Mutating an antibody Fv against an Acinetobacter transposase

Target, a transposase from Acinetobacter: MSKRHILKEVNAKSMCGMEIVVEQIFENTLEKNLTSAEIEQNWLPLSKIVISDKVINLDQDNTFAHPRTGKVFKVLNS

Starting Fv, numbered sequentially along each chain: VH: QVKLVESGGGVVQPGRSLRLSCEASGFTISDHNMHWVRQAPGKGLEWVAVIIWSGGRTYYADSVKGRFTISRDNSKNTVFMQMDSLRAEDTAVYYCHRYQREIGGAFDYWGQGTLVTVSS VL: DIQMTQSPSTLSASVGDRVTITCRASQFIDIKLAWYQQKPGKAPKLLIYKASRLYSGVPSRFSGSGSETHFTLTISSLQPDDVATYYCQEAYFSSRTFGQGTKVEIK

Modelled complex:
Amino acid sequence: MSKRHILKEVNAKSMCGMEIVVEQIFENTLEKNLTSAEIEQNWLPLSKIVISDKVINLDQDNTFAHPRTGKVFKVLNS
Amino acid sequence: QVKLVESGGGVVQPGRSLRLSCEASGFTISDHNMHWVRQAPGKGLEWVAVIIWSGGRTYYADSVKGRFTISRDNSKNTVFMQMDSLRAEDTAVYYCHRYQREIGGAFDYWGQGTLVTVSS
Amino acid sequence: DIQMTQSPSTLSASVGDRVTITCRASQFIDIKLAWYQQKPGKAPKLLIYKASRLYSGVPSRFSGSGSETHFTLTISSLQPDDVATYYCQEAYFSSRTFGQGTKVEIK
């Protein structure tokens, strides 16, 4: 079983309603005998985002504090 | 080679509707946020709308909110914008764009655009 | 909402001059800023991304700098081919707001 990671753009929203774009780490586990469609549907978000080349862990509520401003955002999963 | 081809523009009276299309080739739109940007004749660039790659969440500029609807059909690799209740101020060339993380979300490919003219 | 304000609105300079255009964001945008060049009747072309990265094929006389809320585009030696309108754009928010543009002319 091998694991692959990619960065995908996601939106995050502050309490004041401003939305930003950040990158979230997604993981896919390649299993034998999967079709290409099944592989593509198997991307799952980790509780990790990337800002300015730093990995930031999301809290249990899918939130983070921006490392430069301290402003709290919630990642919007759609 | 990446291409984005806008179409569906035309001349319409105020209050009427148009539907714009943006056909992509050289990449798969399902992996990208897709945007519309417009430019009125002799004016600056204005962002209009975005559709998010994962589940179709959409955002709009205040000037078009409630009148325009961005959508996509991943099987046709095409983005649409339904424009209802058109006004003279919607007269512009309309461009579509993709988000690319490698260039920090900048827009590197610009097609010819499609001209929408709203006049009586 | 975020505002992107360019200065000056119009700039007139001689060939060979160093030209500087500023772009100010009303809110923090990190280095998520792009610069575009647009000539009359043409679609814009990307010059700079991530505030300071030169896009492929863009002449080295163009450079960008800045972070957070204050950004500059510099043309080290203005050429006749650089007569155009220049736009900044933030790429930090979902709204992708553009600056109002700066028209550069030759005296």
């Amino acid at each position: 079983m091998s694991k692959r990671h990619i960065l995908k753009e996601v939106n995050a929203k502050s309490m004041c309603g401003m939305e930003i774009v950040v990158e979230q780490i997604f993981e896919n586990t390649l299993e034998k005998n999967l079709t290409s469609a099944e592989i593509e549907q198997n991307w799952l978000p980790l509780s990790k985002i990337v800002i300015s080349d730093k990995v930031i862990n999301l809290d249990q509520d899918n939130t983070f504090a921006h490392p430069r401003t301290g402003k709290v955002f919630k990642v919007l999963n759609s | 080679q990446v291409k984005l081809v806008e179409s569906g523009g035309g001349v319409v009276q105020p209050g009427r509707s148009l539907r714009l299309s943006c056909e992509a080739s050289g990449f798969t739109i399902s992996d990208h946020n897709m945007h519309w940007v417009r430019q009125a004749p002799g004016k600056g660039l204005e962002w209009v709308a975005v559709i998010i790659w994962s589940g179709g969440r959409t955002y709009y500029a205040d000037s078009v909110k409630g009148r325009f609807t961005i959508s996509r059909d991943n099987s046709k690799n095409t983005v649409f914008m339904q424009m209802d209740s058109l006004r003279a101020e919607d007269t512009a060339v309309y461009y579509c764009h993709r988000y690319q993380r490698e260039i920090g979300g900048a827009f590197d490919y610009w097609g010819q655009g499609t001209l929408v003219t709203v006049s009586s | 909402d975020i505002q992107m304000t360019q200065s000056p609105s119009t700039l007139s300079a001689s060939v060979g001059d160093r030209v500087t255009i500023t772009c100010r964001a009303s809110q923090f945008i990190d280095i998520k800023l792009a610069w575009y060049q647009q000539k009359p009747g043409k679609a814009p072309k990307l010059l700079i991304y991530k505030a300071s990265r030169l896009y492929s094929g863009v002449p080295s006389r163009f450079s960008g700098s800045g972070s957070e809320t204050h950004f500059t585009l510099t043309i080290s030696s203005l050429q006749p081919d650089d007569v155009a309108t220049y736009y900044c754009q933030e790429a930090y928010f979902s709204s992708r707001t553009f600056g109002q543009g700066t028209k550069v002319e030759i005296k």

All structures and binding outcomes here are computed predictions, with no experiment behind them.

1. Q: Is VL F93E a gain-of-affinity mutation? A: No, predicted affinity falls, and the starting design remains the baseline. A charge replaces an aromatic ring in CDR-L3, but neither version is placed reliably on the target, so contacts cannot explain the loss.

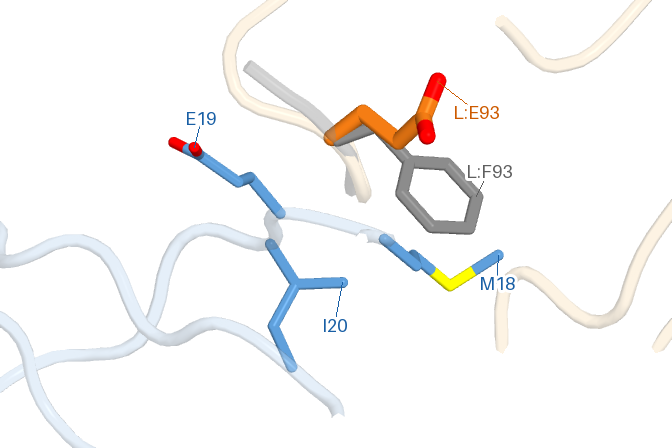
VL F93E, with the old side chain gray, the new one orange, and target Met18, Glu19 and Ile20 blue. Throughout, dashed lines are the polar contacts of just the one model drawn; the text goes by what most predictions agree on, which may be fewer bonds.

2. Q: Could VL F28Q boost binding? A: No, it is predicted to reduce binding. CDR-L1 trades an aromatic ring for a polar amide, and again the binding geometry is too uncertain to show why this matters.

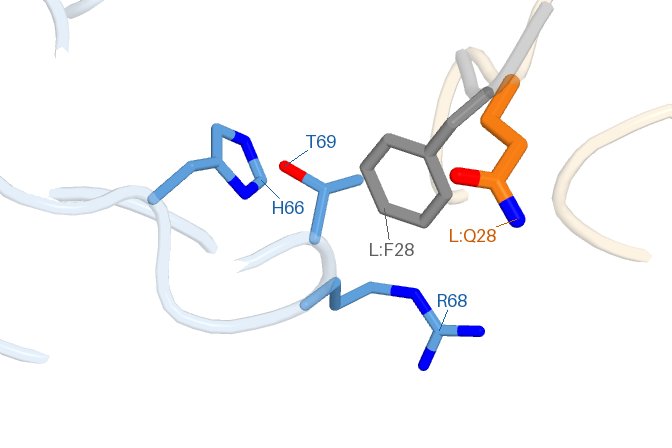
VL F28Q with target His66, Arg68 and Thr69.

3. Q: Does binding survive VH S54Q intact? A: Yes, and predicted binding improves, making this mutant the baseline. The Fv now adopts a credible position, with the longer CDR-H2 side chain grazing target Val10, Phe26, Leu76, Asn77 and Ser78. Such light contacts do not fully explain the gain.

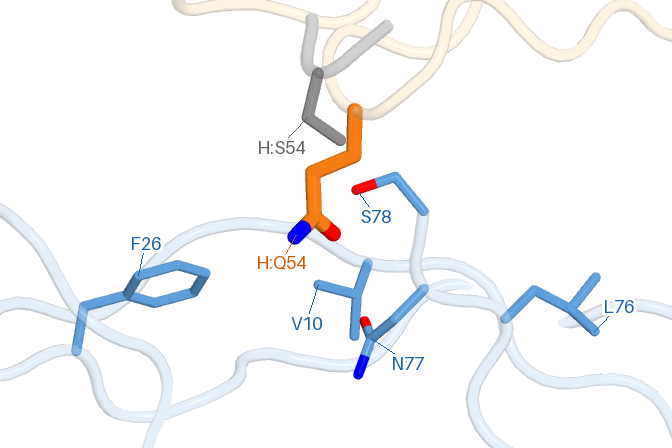
VH S54Q with target Val10, Phe26, Leu76, Asn77 and Ser78.

4. Q: What does VH Q54H do to binding? A: It weakens predicted binding, so glutamine stays. Histidine brushes only target Phe26 and Ser78, and the VH Asn33 backbone loses its hydrogen bond to target Glu9. A flexible amide may fit here better than a ring.

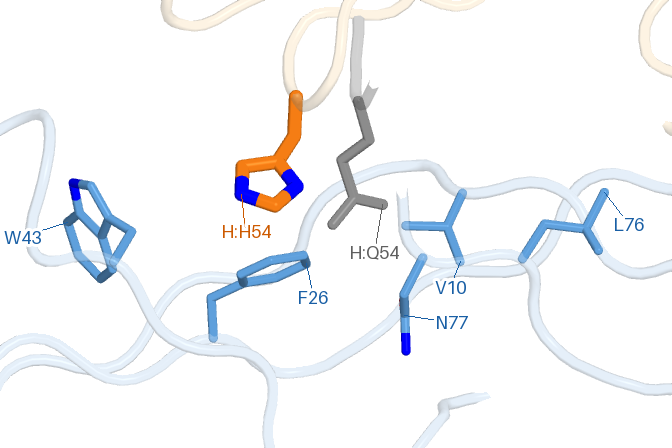
VH Q54H with target Val10, Phe26, Trp43, Leu76 and Asn77.

5. Q: Is VH E102L a gain-of-affinity mutation? A: No, predicted affinity is about unchanged, and the baseline stands. Neither side chain at this CDR-H3 position holds a target contact. The VH Asp31 backbone loses a hydrogen bond to target Lys8 at no evident cost.

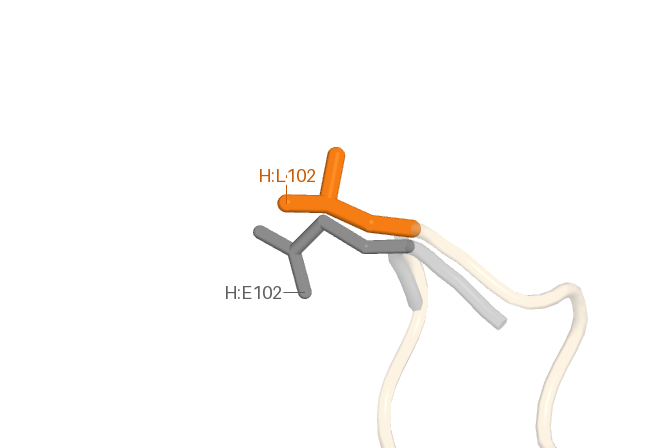
VH E102L, with no target residue near enough to draw.

6. Q: Could VH R101G boost binding? A: Yes, predicted binding rises sharply, and this becomes the baseline. The CDR-H3 arginine lies against target Leu7 and forms a salt bridge with target Glu23, whereas glycine only skims them. In exchange, VH Tyr99 settles against target Glu23, and VH Glu102 meets target Leu7 and hydrogen-bonds to its backbone. Removing arginine may let its neighbours fit better, outweighing the lost bridge and lost packing at target Met18 and Glu19.

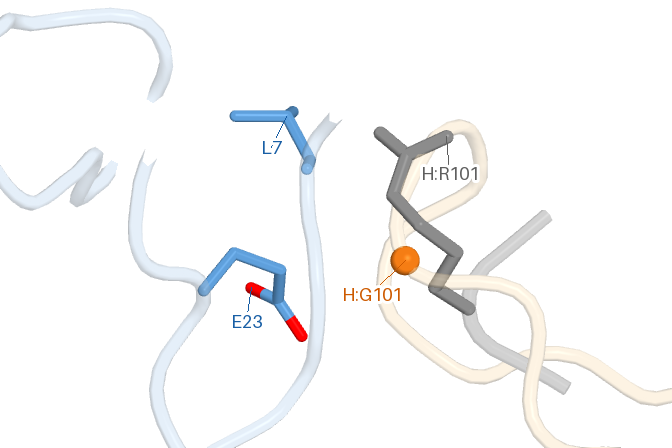
VH R101G with target Leu7 and Glu23.

7. Q: Does binding survive VH I52R/E102L intact? A: No, it weakens in the model. In CDR-H2, VH Arg52 presses on target Asn11, which isoleucine only grazes, but VH Leu102 gives up the hold on target Leu7. Contacts around target Glu9 also rearrange, and this pair alone cannot assign the blame.

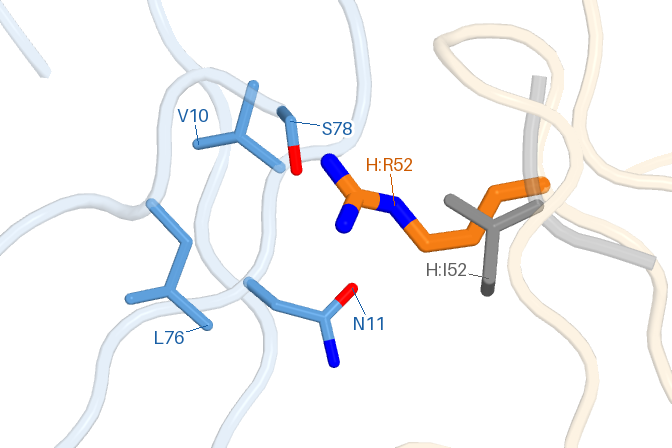
VH I52R with target Val10, Asn11, Leu76 and Ser78.

8. Q: What does VH I52R/VL K32S do to binding? A: It weakens predicted binding. VH Arg52 again meets target Asn11. In CDR-L1, VL Lys32 bonds to the target Val21 backbone and pairs with target Glu23, and the short, neutral serine does neither. Either mutation could be responsible, and neither is kept.

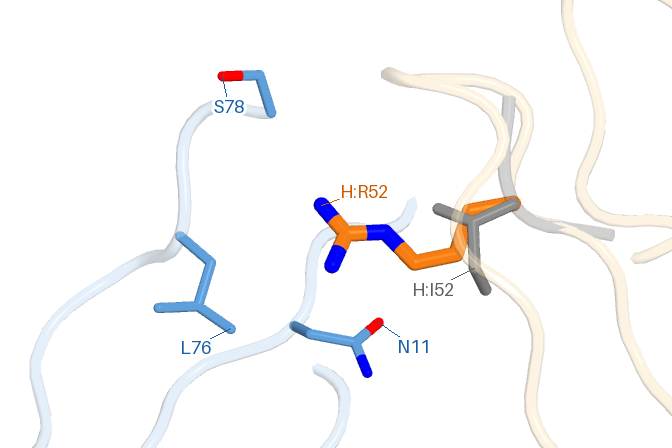
VH I52R with target Asn11, Leu76 and Ser78.

9. Q: Is VH E102L a gain-of-affinity mutation on the present baseline? A: No, it reduces predicted affinity. Leucine only brushes target Leu7, losing the packing and hydrogen bond that glutamate supplies. The same mutation is neutral in mutant 5, probably because glutamate has no steady contact to lose before VH R101G.

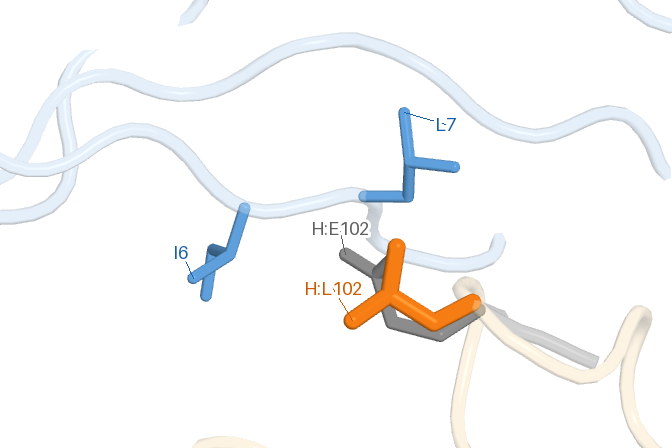
VH E102L with target Ile6 and Leu7.

10. Q: Could VH Y99F/VL Y92N boost binding? A: No, predicted binding drops steeply. In CDR-H3, VH Phe99 lacks tyrosine's hydrogen bond to target Glu23 and its contact with target Val21. In CDR-L3, VL Asn92 keeps the backbone-to-backbone bond with target Val21 but loses the ring's packing against target Ile20.

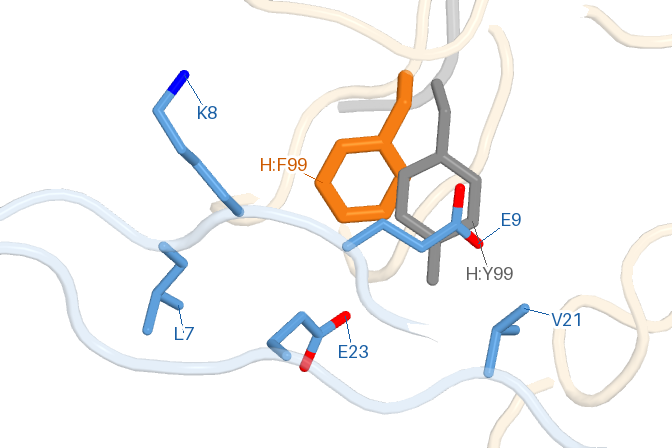
VH Y99F with target Leu7, Lys8, Glu9, Val21 and Glu23.

11. Q: Does binding survive VH Y99F alone? A: No, predicted binding weakens, so tyrosine stays. The bond to target Glu23 and the contact with target Val21 again disappear, as does the bond from VH Glu102 to target Leu7. The hydroxyl probably helps position the loop. The steeper fall in mutant 10 suggests that VL Y92N adds damage there.

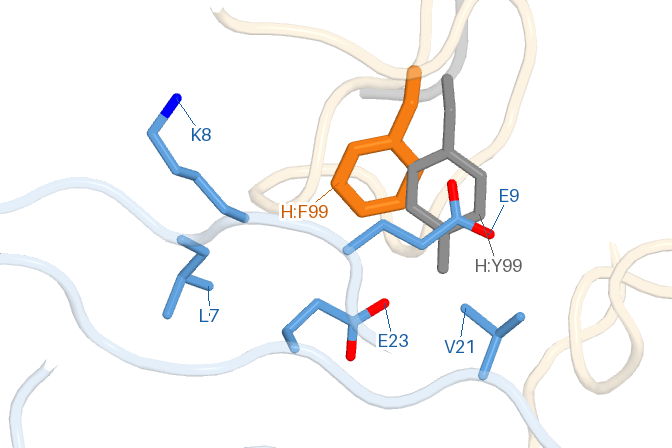
VH Y99F beside target Leu7, Lys8, Glu9, Val21 and Glu23.

12. Q: What does VH F107E do to binding? A: Nothing notable; predicted binding holds steady, and the baseline stands. Neither residue at this CDR-H3 position keeps in touch with the target. Changes elsewhere may cancel out: VH Gln54 gains a bond to the target Asn77 backbone, while VH Trp53 loses packing against target Glu9.

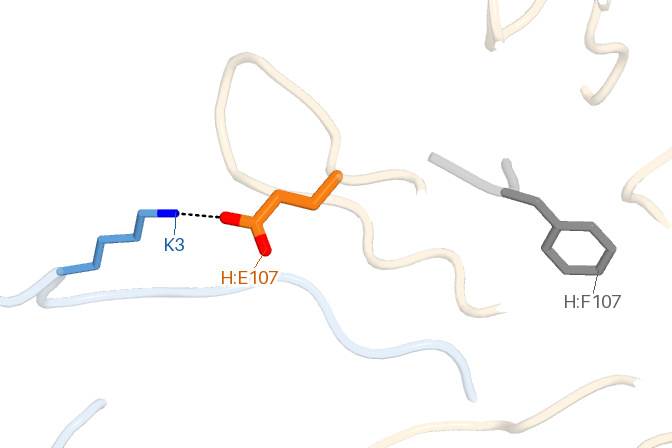
VH F107E with target Lys3, the old binder overlaid on the new pose.

13. Q: Is VH G104E/F107E a gain-of-affinity pair? A: Yes, predicted affinity improves, and both mutations enter the baseline. VH Gly104 in CDR-H3 grazes target Glu23, but neither new glutamate makes a lasting target contact, so the effect seems indirect. Among other shifts, VH Tyr59 gains a hydrogen bond to target Asn11 and rests against target Glu19. Since F107E alone is neutral, G104E appears to matter, by itself or through the combination.

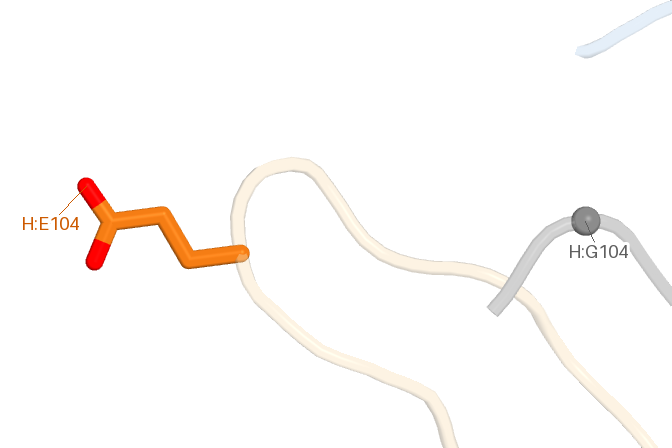
VH G104E, the old binder overlaid on the new pose, with no target residue near enough to draw.

14. Q: Could VL F28Q/K32F boost binding? A: No, it is predicted to reduce binding greatly. VL Phe28 lies across target loop residues His66, Arg68 and Thr69, whereas glutamine engages only the arginine. VL Phe32 contacts target Val21 and Glu23 but cannot donate lysine's hydrogen bond to the Val21 backbone. VH bonds to target Glu9 and Asn11 also vanish. Mutants 2 and 8 cast suspicion on both positions, though their shares here are unknown.

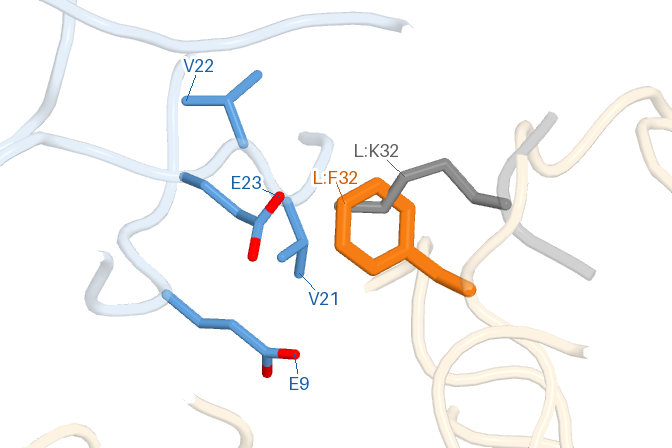
VL K32F with target Glu9, Val21, Val22 and Glu23.

15. Q: Does binding survive VH I52V/VL A91S intact? A: Yes, it is intact in the model, but without a gain the baseline stands. Before and after, VH position 52 only skims target Asn11, and VL position 91 in CDR-L3 only skims target Val21. Such marginal contacts seem to tolerate conservative changes.

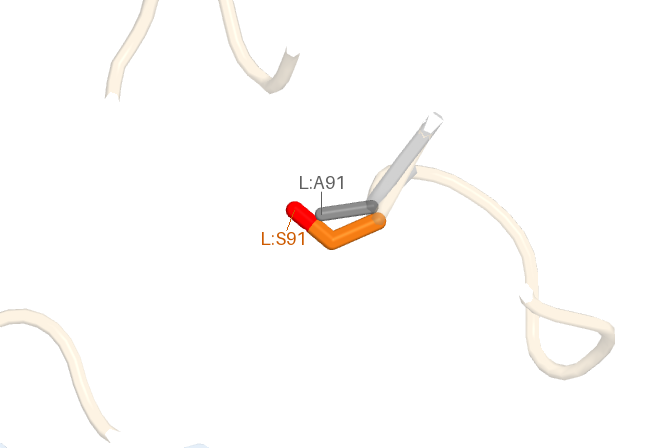
VL A91S, with no target residue near enough to draw.

16. Q: What does VH G101Y do to binding? A: Nothing notable; predicted binding holds steady, and glycine stays. Tyrosine leans on target Glu23, and VL gains salt bridges to target Glu23 and Asp53, but VH Gln100 loses its hold on target Leu7, Lys8 and Glu9. Because a large ring is tolerated, arginine's earlier drawback may lie in its charge or shape more than its size.

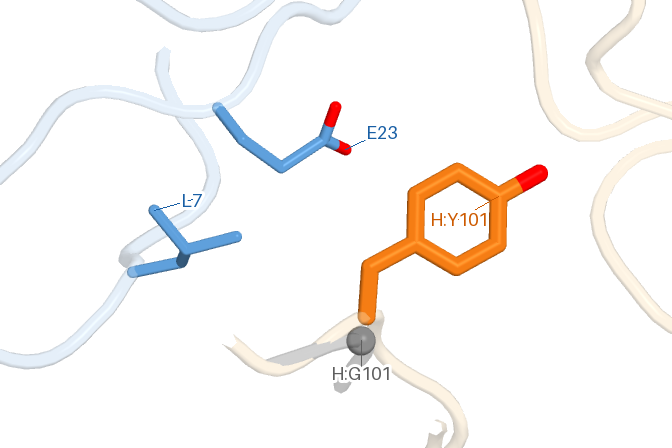
VH G101Y with target Leu7 and Glu23.

17. Q: Is VL F28Y a gain-of-affinity mutation? A: No, predicted affinity is essentially unchanged, and phenylalanine stays. Tyrosine still covers target His66 and Arg68, though no longer Thr69. Set beside the glutamine mutants, this suggests that the aromatic ring is the useful feature.

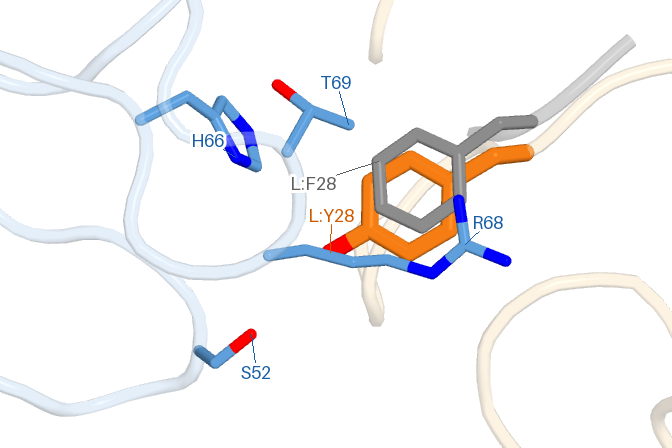
VL F28Y with target Ser52, His66, Arg68 and Thr69.

18. Q: Could VH Y59F boost binding? A: No, binding is expected to stay level, and the mutation is not kept. This CDR-H2 ring still rests on target Glu19 but loses its hydrogen bonds to target Asn11 and Glu19. A new salt bridge from VH Arg57 to target Glu19 may compensate.

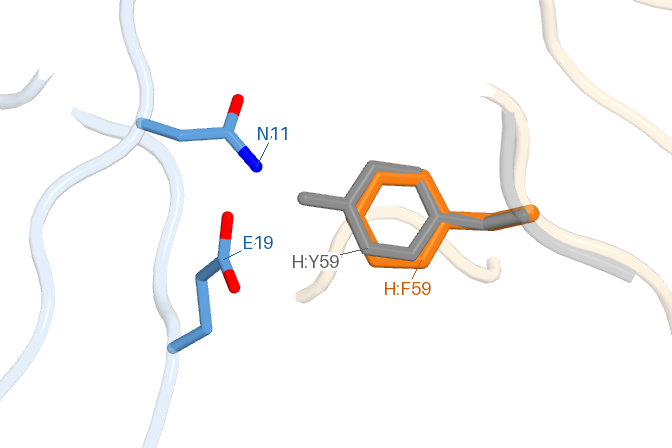
VH Y59F with target Asn11 and Glu19.

The best design is mutant 13, carrying VH S54Q/R101G/G104E/F107E with VL unchanged. Its interface is modelled with confidence, and its predicted binding is far better than at the start.

Final sequence: VH: QVKLVESGGGVVQPGRSLRLSCEASGFTISDHNMHWVRQAPGKGLEWVAVIIWQGGRTYYADSVKGRFTISRDNSKNTVFMQMDSLRAEDTAVYYCHRYQGEIEGAEDYWGQGTLVTVSS VL: DIQMTQSPSTLSASVGDRVTITCRASQFIDIKLAWYQQKPGKAPKLLIYKASRLYSGVPSRFSGSGSETHFTLTISSLQPDDVATYYCQEAYFSSRTFGQGTKVEIK

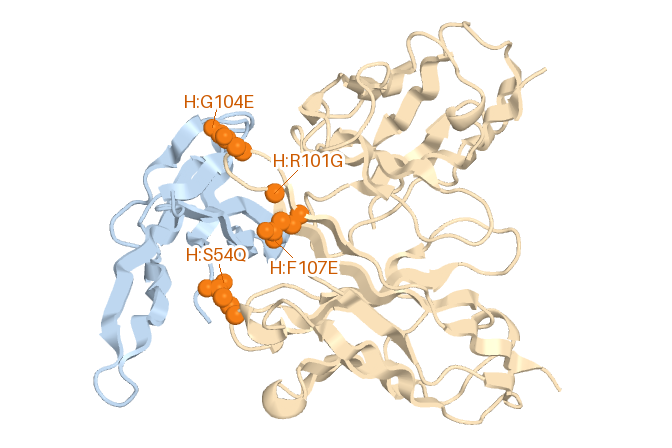
The final complex, target pale blue and binder pale orange, with side chains that differ from the start as orange spheres.

The predictions favor a binder that hydrogen-bonds to the backbone of the target's strands. VH Trp53, Gln100 and Glu102 do this at target Leu7 and Glu9, and VL Lys32 and Tyr92 at target Val21. Around them, positive side chains meet the target's acids: VL Arg96, Lys50 and Arg53 pair with target Glu9, Glu23 and Asp53, respectively.

They also favor an aromatic ring at VL 28, tyrosine at VH 99 and probably VL 92, glutamine at VH 54, and glutamate at VH 102. Glycine or tyrosine serves at VH 101, either tyrosine or phenylalanine serves at VH 59, and glutamates at VH 104 and 107 help as a pair, apparently indirectly.

The models argue against arginine at VH 101 despite its salt bridge, as well as histidine at VH 54, phenylalanine at VH 99, glutamine at VL 28, glutamate at VL 93, and leucine at VH 102 once that position engages the target. Placing arginine at VH 52 and replacing VL Lys32 also look unfavorable, though that evidence comes only from paired mutations.